Q: The target is the CARD domain-containing protein from the seahorse Hippocampus comes, and a 77-residue minibinder is being fitted to it.
Target sequence: LLDEELRRVSTDFAERVSAEVTNQLLSDLLGASLNEGERDAIIQGHVIQTHRARALIDTVRKKGPEASRIMIFHLERRDSTLHGHLGLPRIPTPQAAKIPQALKQETSLN
Starting binder sequence: SEREERIRREVYSSLSIAERPGLDDPEKLRRQIANAEAQDRRLAARLAAGEGNPEIYRRARREAQLLIDFYRRELAQ

The two are predicted to dock like this:
Amino acid sequence: LLDEELRRVSTDFAERVSAEVTNQLLSDLLGASLNEGERDAIIQGHVIQTHRARALIDTVRKKGPEASRIMIFHLERRDSTLHGHLGLPRIPTPQAAKIPQALKQETSLN
Amino acid sequence: SEREERIRREVYSSLSIAERPGLDDPEKLRRQIANAEAQDRRLAARLAAGEGNPEIYRRARREAQLLIDFYRRELAQ
Repeated sequence: LLDEELRRVSTDFAERVSAEVTNQLLSDLLGASLNEGERDAIIQGHVIQTHRARALIDTVRKKGPEASRIMIFHLERRDSTLHGHLGLPRIPTPQAAKIPQALKQETSLN
Repeated sequence: SEREERIRREVYSSLSIAERPGLDDPEKLRRQIANAEAQDRRLAARLAAGEGNPEIYRRARREAQLLIDFYRRELAQ
């Protein structure tokens, strides 16, 4: 479903995202969601910014819902105004989902 | 010509919302031309070095030339 959210917003994202945020997202996604070849194809294979941004969101969307989830998380961090404009959901920190049950019990005492 | 006008419309529609308002600013146009020319030189160097997928770089160079031609035409108005 989150890859479908990225499909829904892909044109609006590509028209609005800055080159700076695009580069930040590529760095954030490298290793976990994108390999170096994919990053290089996005950066070096497009000179026009909207084409580069389109390539980014399409590559992530096609890698599936988990990659899409990670991109949405980082977009909120890097450009919360654009994230809000696109109507994308808030994604909890991926590592927060691994909090041990005992630690969660201590937190809830407050 | 019709073909030139079609290409101009396609390039214009590919500009971001932030890029479109600067088309009446000659200093901004010159900066965009310089940026595209620098990118094209880097792509040429990558092709000469033989690293990576040459199809990607060749396509990007064609894109750079379309963009340079577009901005130069806007600057000449």

A: Every structure here is a computed model, and whether a substitution helps, hurts or leaves binding alone was likewise judged by computation, not at the bench.

Q: Take E63→N first. What does the binder's E63 do before the change?

A: E63 sits in helix 3. Its side chain hydrogen-bonds to the target's backbone at V47 and I48 and to H51, and it also lies against I48 and H51. The mutant is predicted to bind far worse, so the starting design remains the current lead. The model no longer places N63 reliably on the target. Asparagine is shorter and has no negative charge, which probably costs it much of what glutamate does here.

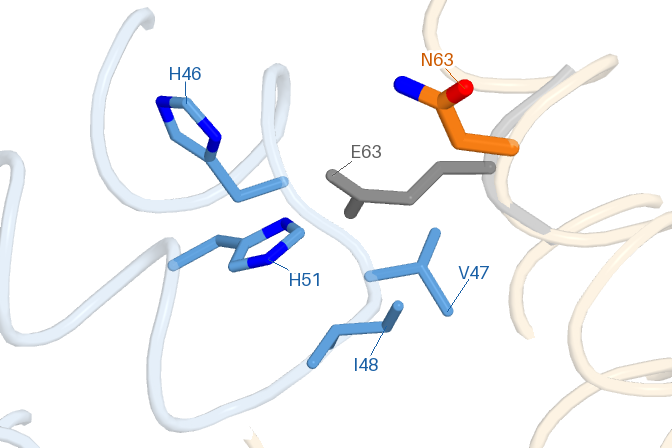
E63→N, with the old side chain gray, the new one orange and the target's H46, V47, I48 and H51 blue; the mutant is laid onto the earlier design's pose. Here and below, any dashes link polar atoms that lie close in one sampled model; the discussion ignores those that don't recur across predictions.

Q: Next is Q39→M, in helix 2. What is glutamine touching?

A: Q39 rests on the target's V47 and hydrogen-bonds to its R52. With methionine there, the prediction is a plain loss, and the current lead is unchanged. M39 still covers V47, but the bond to R52 is gone. A likely reason is that a greasy side chain offers nothing to a charged arginine.

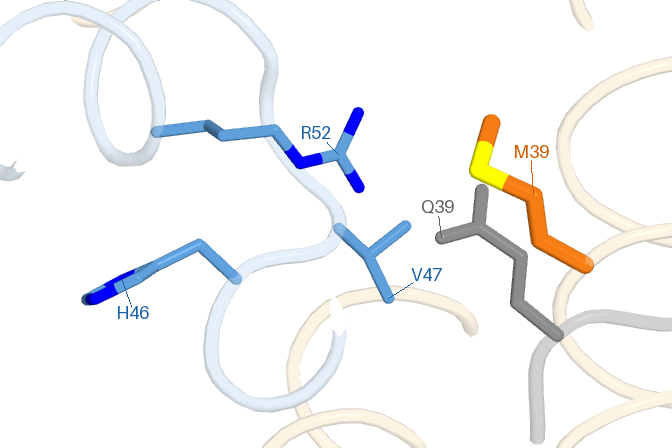
Q39→M beside the target's H46, V47 and R52.

Q: Back to position 63, this time with E63→H. Histidine is bulkier than asparagine and can still hydrogen-bond.

A: It would have to replace the same contacts: the bonds to the target's V47 and I48 backbone and to H51, plus the packing on I48 and H51. A large loss is predicted, and the lead stays. Once more the model finds no dependable placement. Histidine lacks glutamate's negative charge, which may matter beside the target's own histidines.

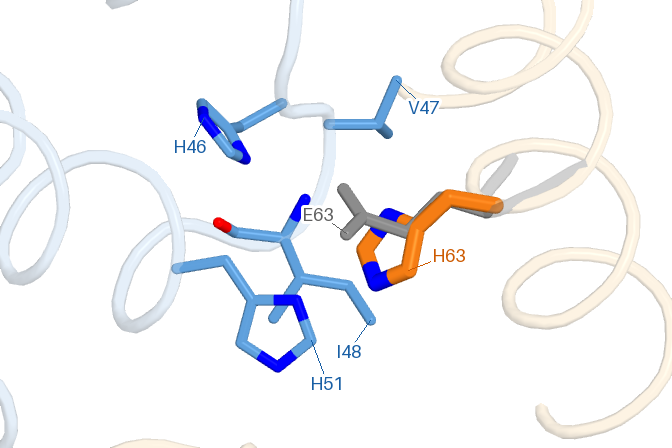
E63→H near the target's H46, V47, I48 and H51, laid onto the earlier design's pose.

Q: What about R20→S, in the loop after helix 1?

A: In the current lead, R20 has no lasting contact with the target, though the target's acidic E15 is nearby. Even so, the serine mutant is predicted to bind far worse and is not kept. Its modelled position on the target can't be trusted. Losing a positive charge near E15 might contribute, but the contacts don't account for so large an effect.

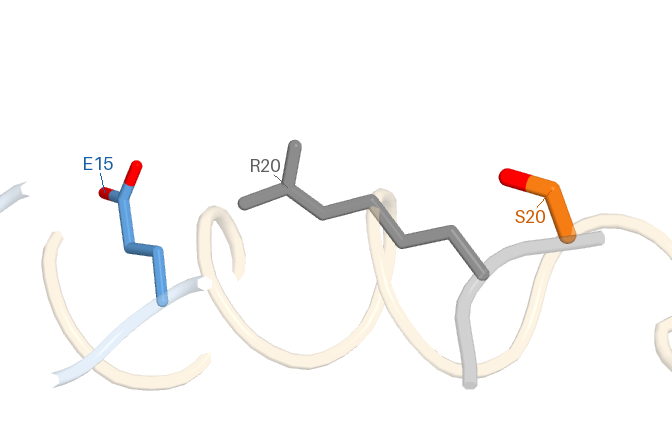
R20→S, shown with the target's E15.

Q: L43→F swaps one hydrophobic residue for a larger, aromatic one. Where is L43?

A: It is in helix 2, against the target's Q44. The computed result is a much weaker binder, so leucine stays in the lead. No credible docked arrangement comes out for F43. The extra bulk of the ring may be too much for this spot.

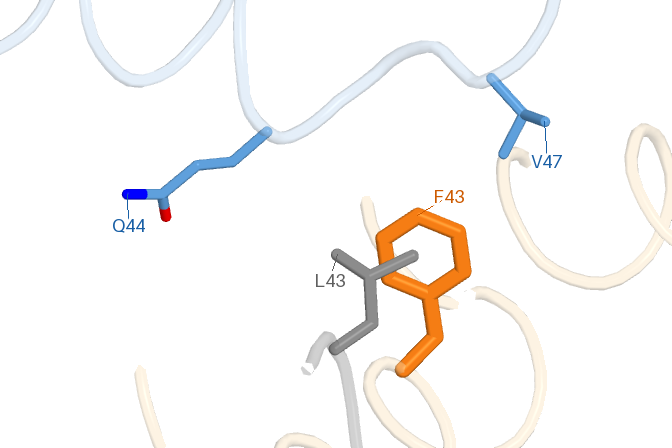
L43→F with the target's Q44 and V47.

Q: Position 39 again: Q39→V. Valine is smaller than methionine but just as greasy.

A: Glutamine's contacts are still the ones at stake, namely packing on the target's V47 and a hydrogen bond to R52. Valine brings a large predicted loss, heavier than methionine's, and the current lead holds. The model can't settle V39 against the target. As with methionine, a side chain without polarity seems a poor match for the surroundings of R52.

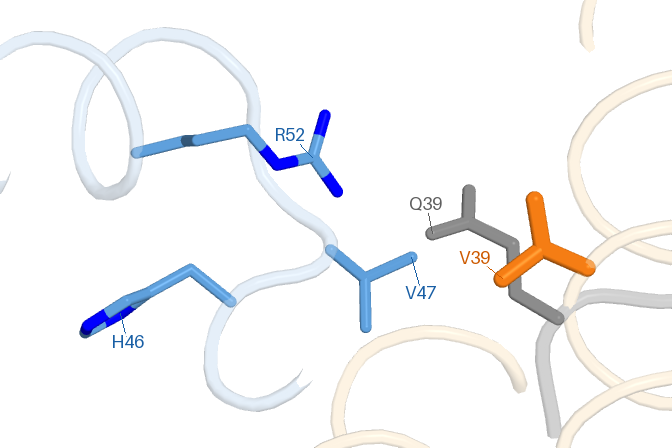
Q39→V near the target's H46, V47 and R52.

Q: Now S16→L, in the loop beside helix 1. Does S16 do much?

A: Only a little: it brushes the target's E15 and T50. Leucine there is predicted to bind far worse, and serine is retained. The binding pose becomes unreliable. Leucine is large and greasy, and both neighbours are polar, so a mismatch of size and polarity is a fair guess.

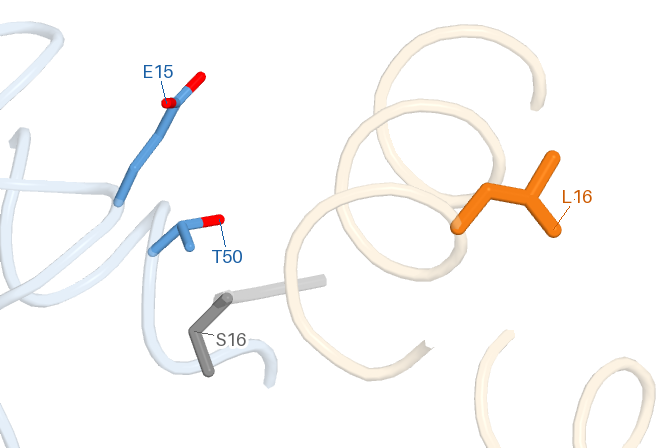
S16→L beside the target's E15 and T50, laid onto the earlier design's pose.

Q: E19→Q is a gentle change in the same loop: nearly the same shape, minus the charge.

A: E19 makes just a glancing contact with the target's Q49. The mutant is predicted to bind worse, a plain loss rather than a large one, so E19 stays. Q19 grazes Q49 exactly as before, so the contacts don't explain the drop. The missing negative charge is the obvious difference, but how it matters is unclear.

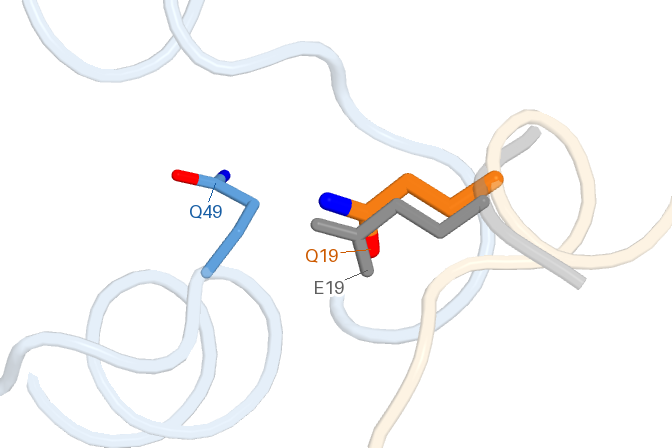
E19→Q with the target's Q49.

Q: In helix 3, A60→I puts a much larger residue where alanine was. What is alanine next to?

A: A60 lies on the target's G45. A large loss is predicted for isoleucine, and the lead is not replaced. The model gives no convincing pose for I60. Where alanine meets glycine there is probably little space for a branched side chain.

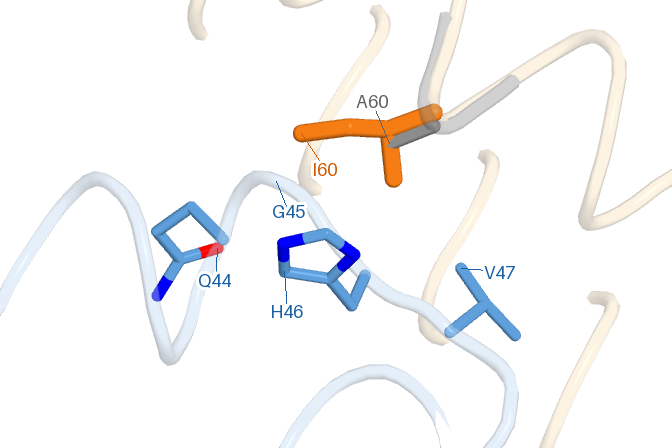
A60→I near the target's Q44, G45, H46 and V47, laid onto the earlier design's pose.

Q: Here is a third option at position 39: Q39→S, which is short and polar.

A: Again the starting point is glutamine, packed on the target's V47 and bonded to R52. This substitution gives a large predicted gain, and S39 is carried forward in the new current lead. S39 keeps the V47 contact but not the R52 bond. That bond is therefore dispensable, and its loss alone can't explain methionine's result. Small size combined with polarity seems to be what suits this place.

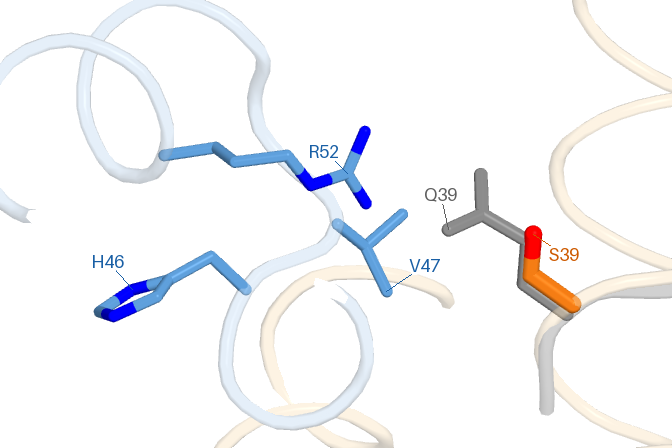
Q39→S beside the target's H46, V47 and R52.

Q: With S39 in place, E63→R reverses the charge at position 63.

A: E63 still bonds to the target's V47 and I48 backbone and to H51, and packs on I48 and H51. The arginine mutant is predicted to bind far worse, so the S39 design stays in front. R63 has no dependable modelled placement. Asparagine, histidine and arginine differ in size and shape, but all lack a negative charge, and that is the simplest shared explanation.

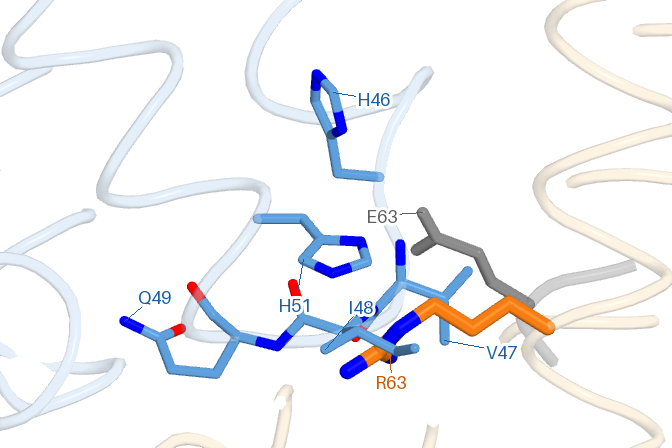
E63→R with the target's H46, V47, I48, Q49 and H51, laid onto the earlier design's pose.

Q: S16→T adds only a methyl group to the serine that brushes the target's E15 and T50.

A: Threonine earns a plain predicted gain, and T16 joins S39 in the current lead. T16 now packs firmly on the target's E15 and T50 and reaches Q49. Elsewhere, the binder's I56 picks up the target's A41, while S14 loses its packing on I48. Threonine probably fills a little more space than serine while staying polar, which leucine does not.

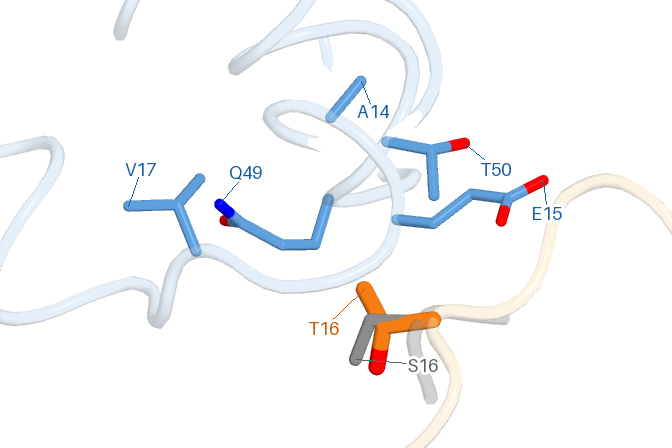
S16→T near the target's A14, E15, V17, Q49 and T50.

Q: R20→L returns to the loop arginine, now in the S39, T16 design.

A: In this lead R20 lightly touches the target's E15. The prediction for leucine is a large loss, so arginine remains. The mutant's pose is unreliable. Serine and leucine both remove the positive charge near acidic E15, which may be the common fault, although such a slight contact hardly explains the size of the drop.

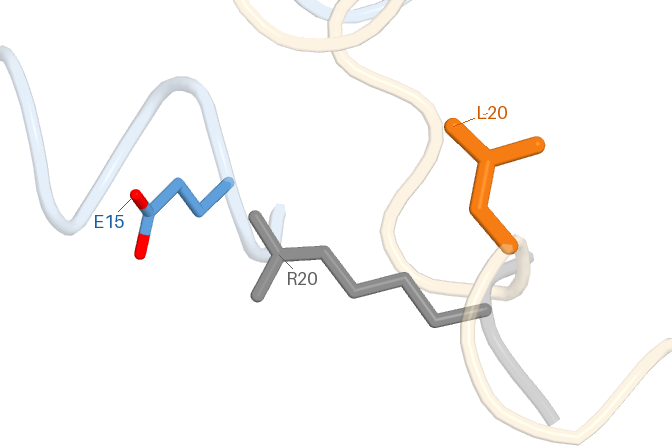
R20→L with the target's E15, laid onto the earlier design's pose.

Q: I17→Y offers an aromatic ring with a hydroxyl. What does I17 hold on to?

A: I17, also in the loop, pairs backbone to backbone with the target's E15 and packs on E15 and R16. Tyrosine is predicted to bind worse, and the lead stands. Y17 keeps all of those contacts and even adds a hydrogen bond to E15, but the neighbouring T16 loses its packing on T50. The larger side chain may disturb that neighbour, so an added bond is no guarantee of a better design.

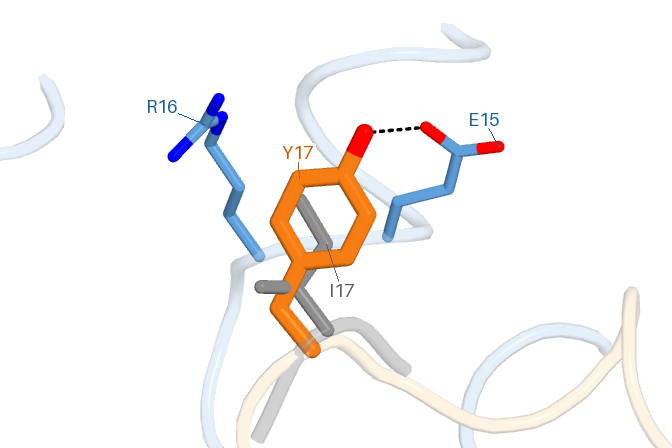
I17→Y beside the target's E15 and R16.

Q: A60→G goes the other way from isoleucine, removing the side chain altogether.

A: Alanine's contact is with the target's G45. The glycine mutant is predicted to bind better, a plain gain, and G60 enters the current lead with S39 and T16. G60 itself only skims Q44, G45, H46 and V47. Its neighbours gain instead: the binder's L43 and I56 pack on Q44, and R59 on G45. Less bulk at position 60 may let them come closer.

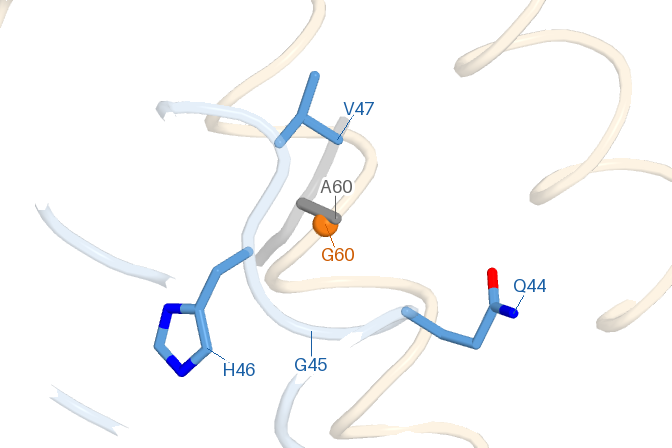
A60→G near the target's Q44, G45, H46 and V47.

Q: And R46→V, in helix 2?

A: R46 forms a salt bridge with the target's D40 and packs on Q44. Valine is predicted to bind far worse, and R46 stays. V46 makes no lasting contact with the target. An uncharged side chain can't form a salt bridge with D40, which is the likeliest reason.

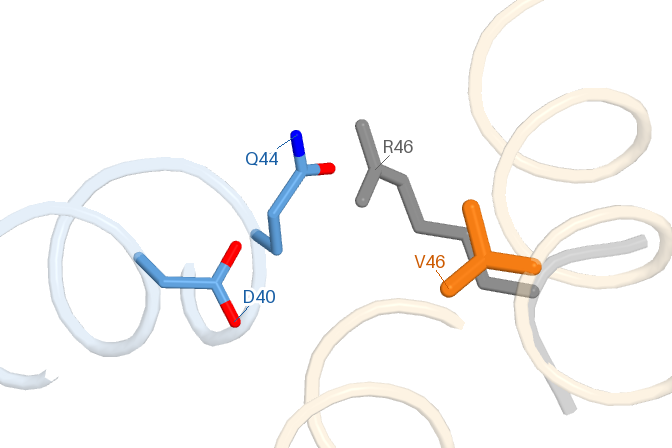
R46→V with the target's D40 and Q44.

Q: Which design leads overall?

A: The one carrying S16→T, Q39→S and A60→G, with a large predicted gain over the starting design.
Final binder sequence: SEREERIRREVYSSLTIAERPGLDDPEKLRRQIANAEASDRRLAARLAAGEGNPEIYRRGRREAQLLIDFYRRELAQ

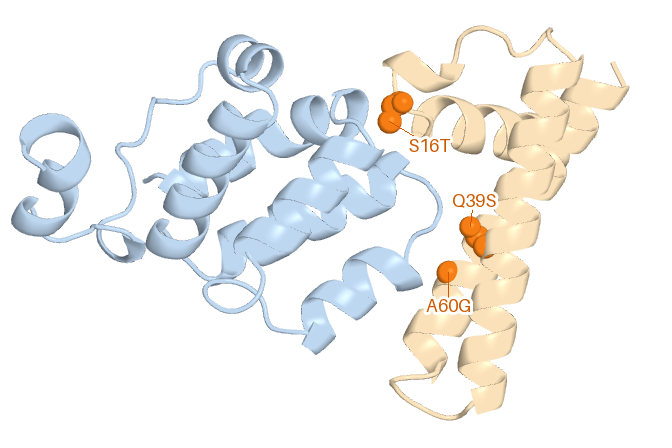
The whole final complex, with the target pale blue, the binder pale orange and the side chains that differ from the start shown as orange spheres.

Q: So what does this target want from a binder?

A: The predictions favor an acidic anchor in helix 3: E63 reaches the target's H46 and H51 and the backbone of V47 and I48, and none of three replacements serves. Next to it, position 60 should be as small as possible, since glycine beats alanine and isoleucine fails.

In helix 2, position 39 favors a short polar residue over V47, not a greasy one. L43 suits Q44 better than phenylalanine does, and R46 should keep its positive charge for D40.

In the loop, position 16 favors compact, polar threonine against E15, Q49 and T50, and I17 is preferred to tyrosine. Keeping R20 and E19 is also favored, though their contacts say little about why.

Above all, avoid bulk where the chains run close, grease beside polar or charged neighbours, and the loss of charges that face an opposite charge or a histidine. Y57, R59, A64 and L67 also touch the target in the final model, but no substitution tested them, so their importance remains open.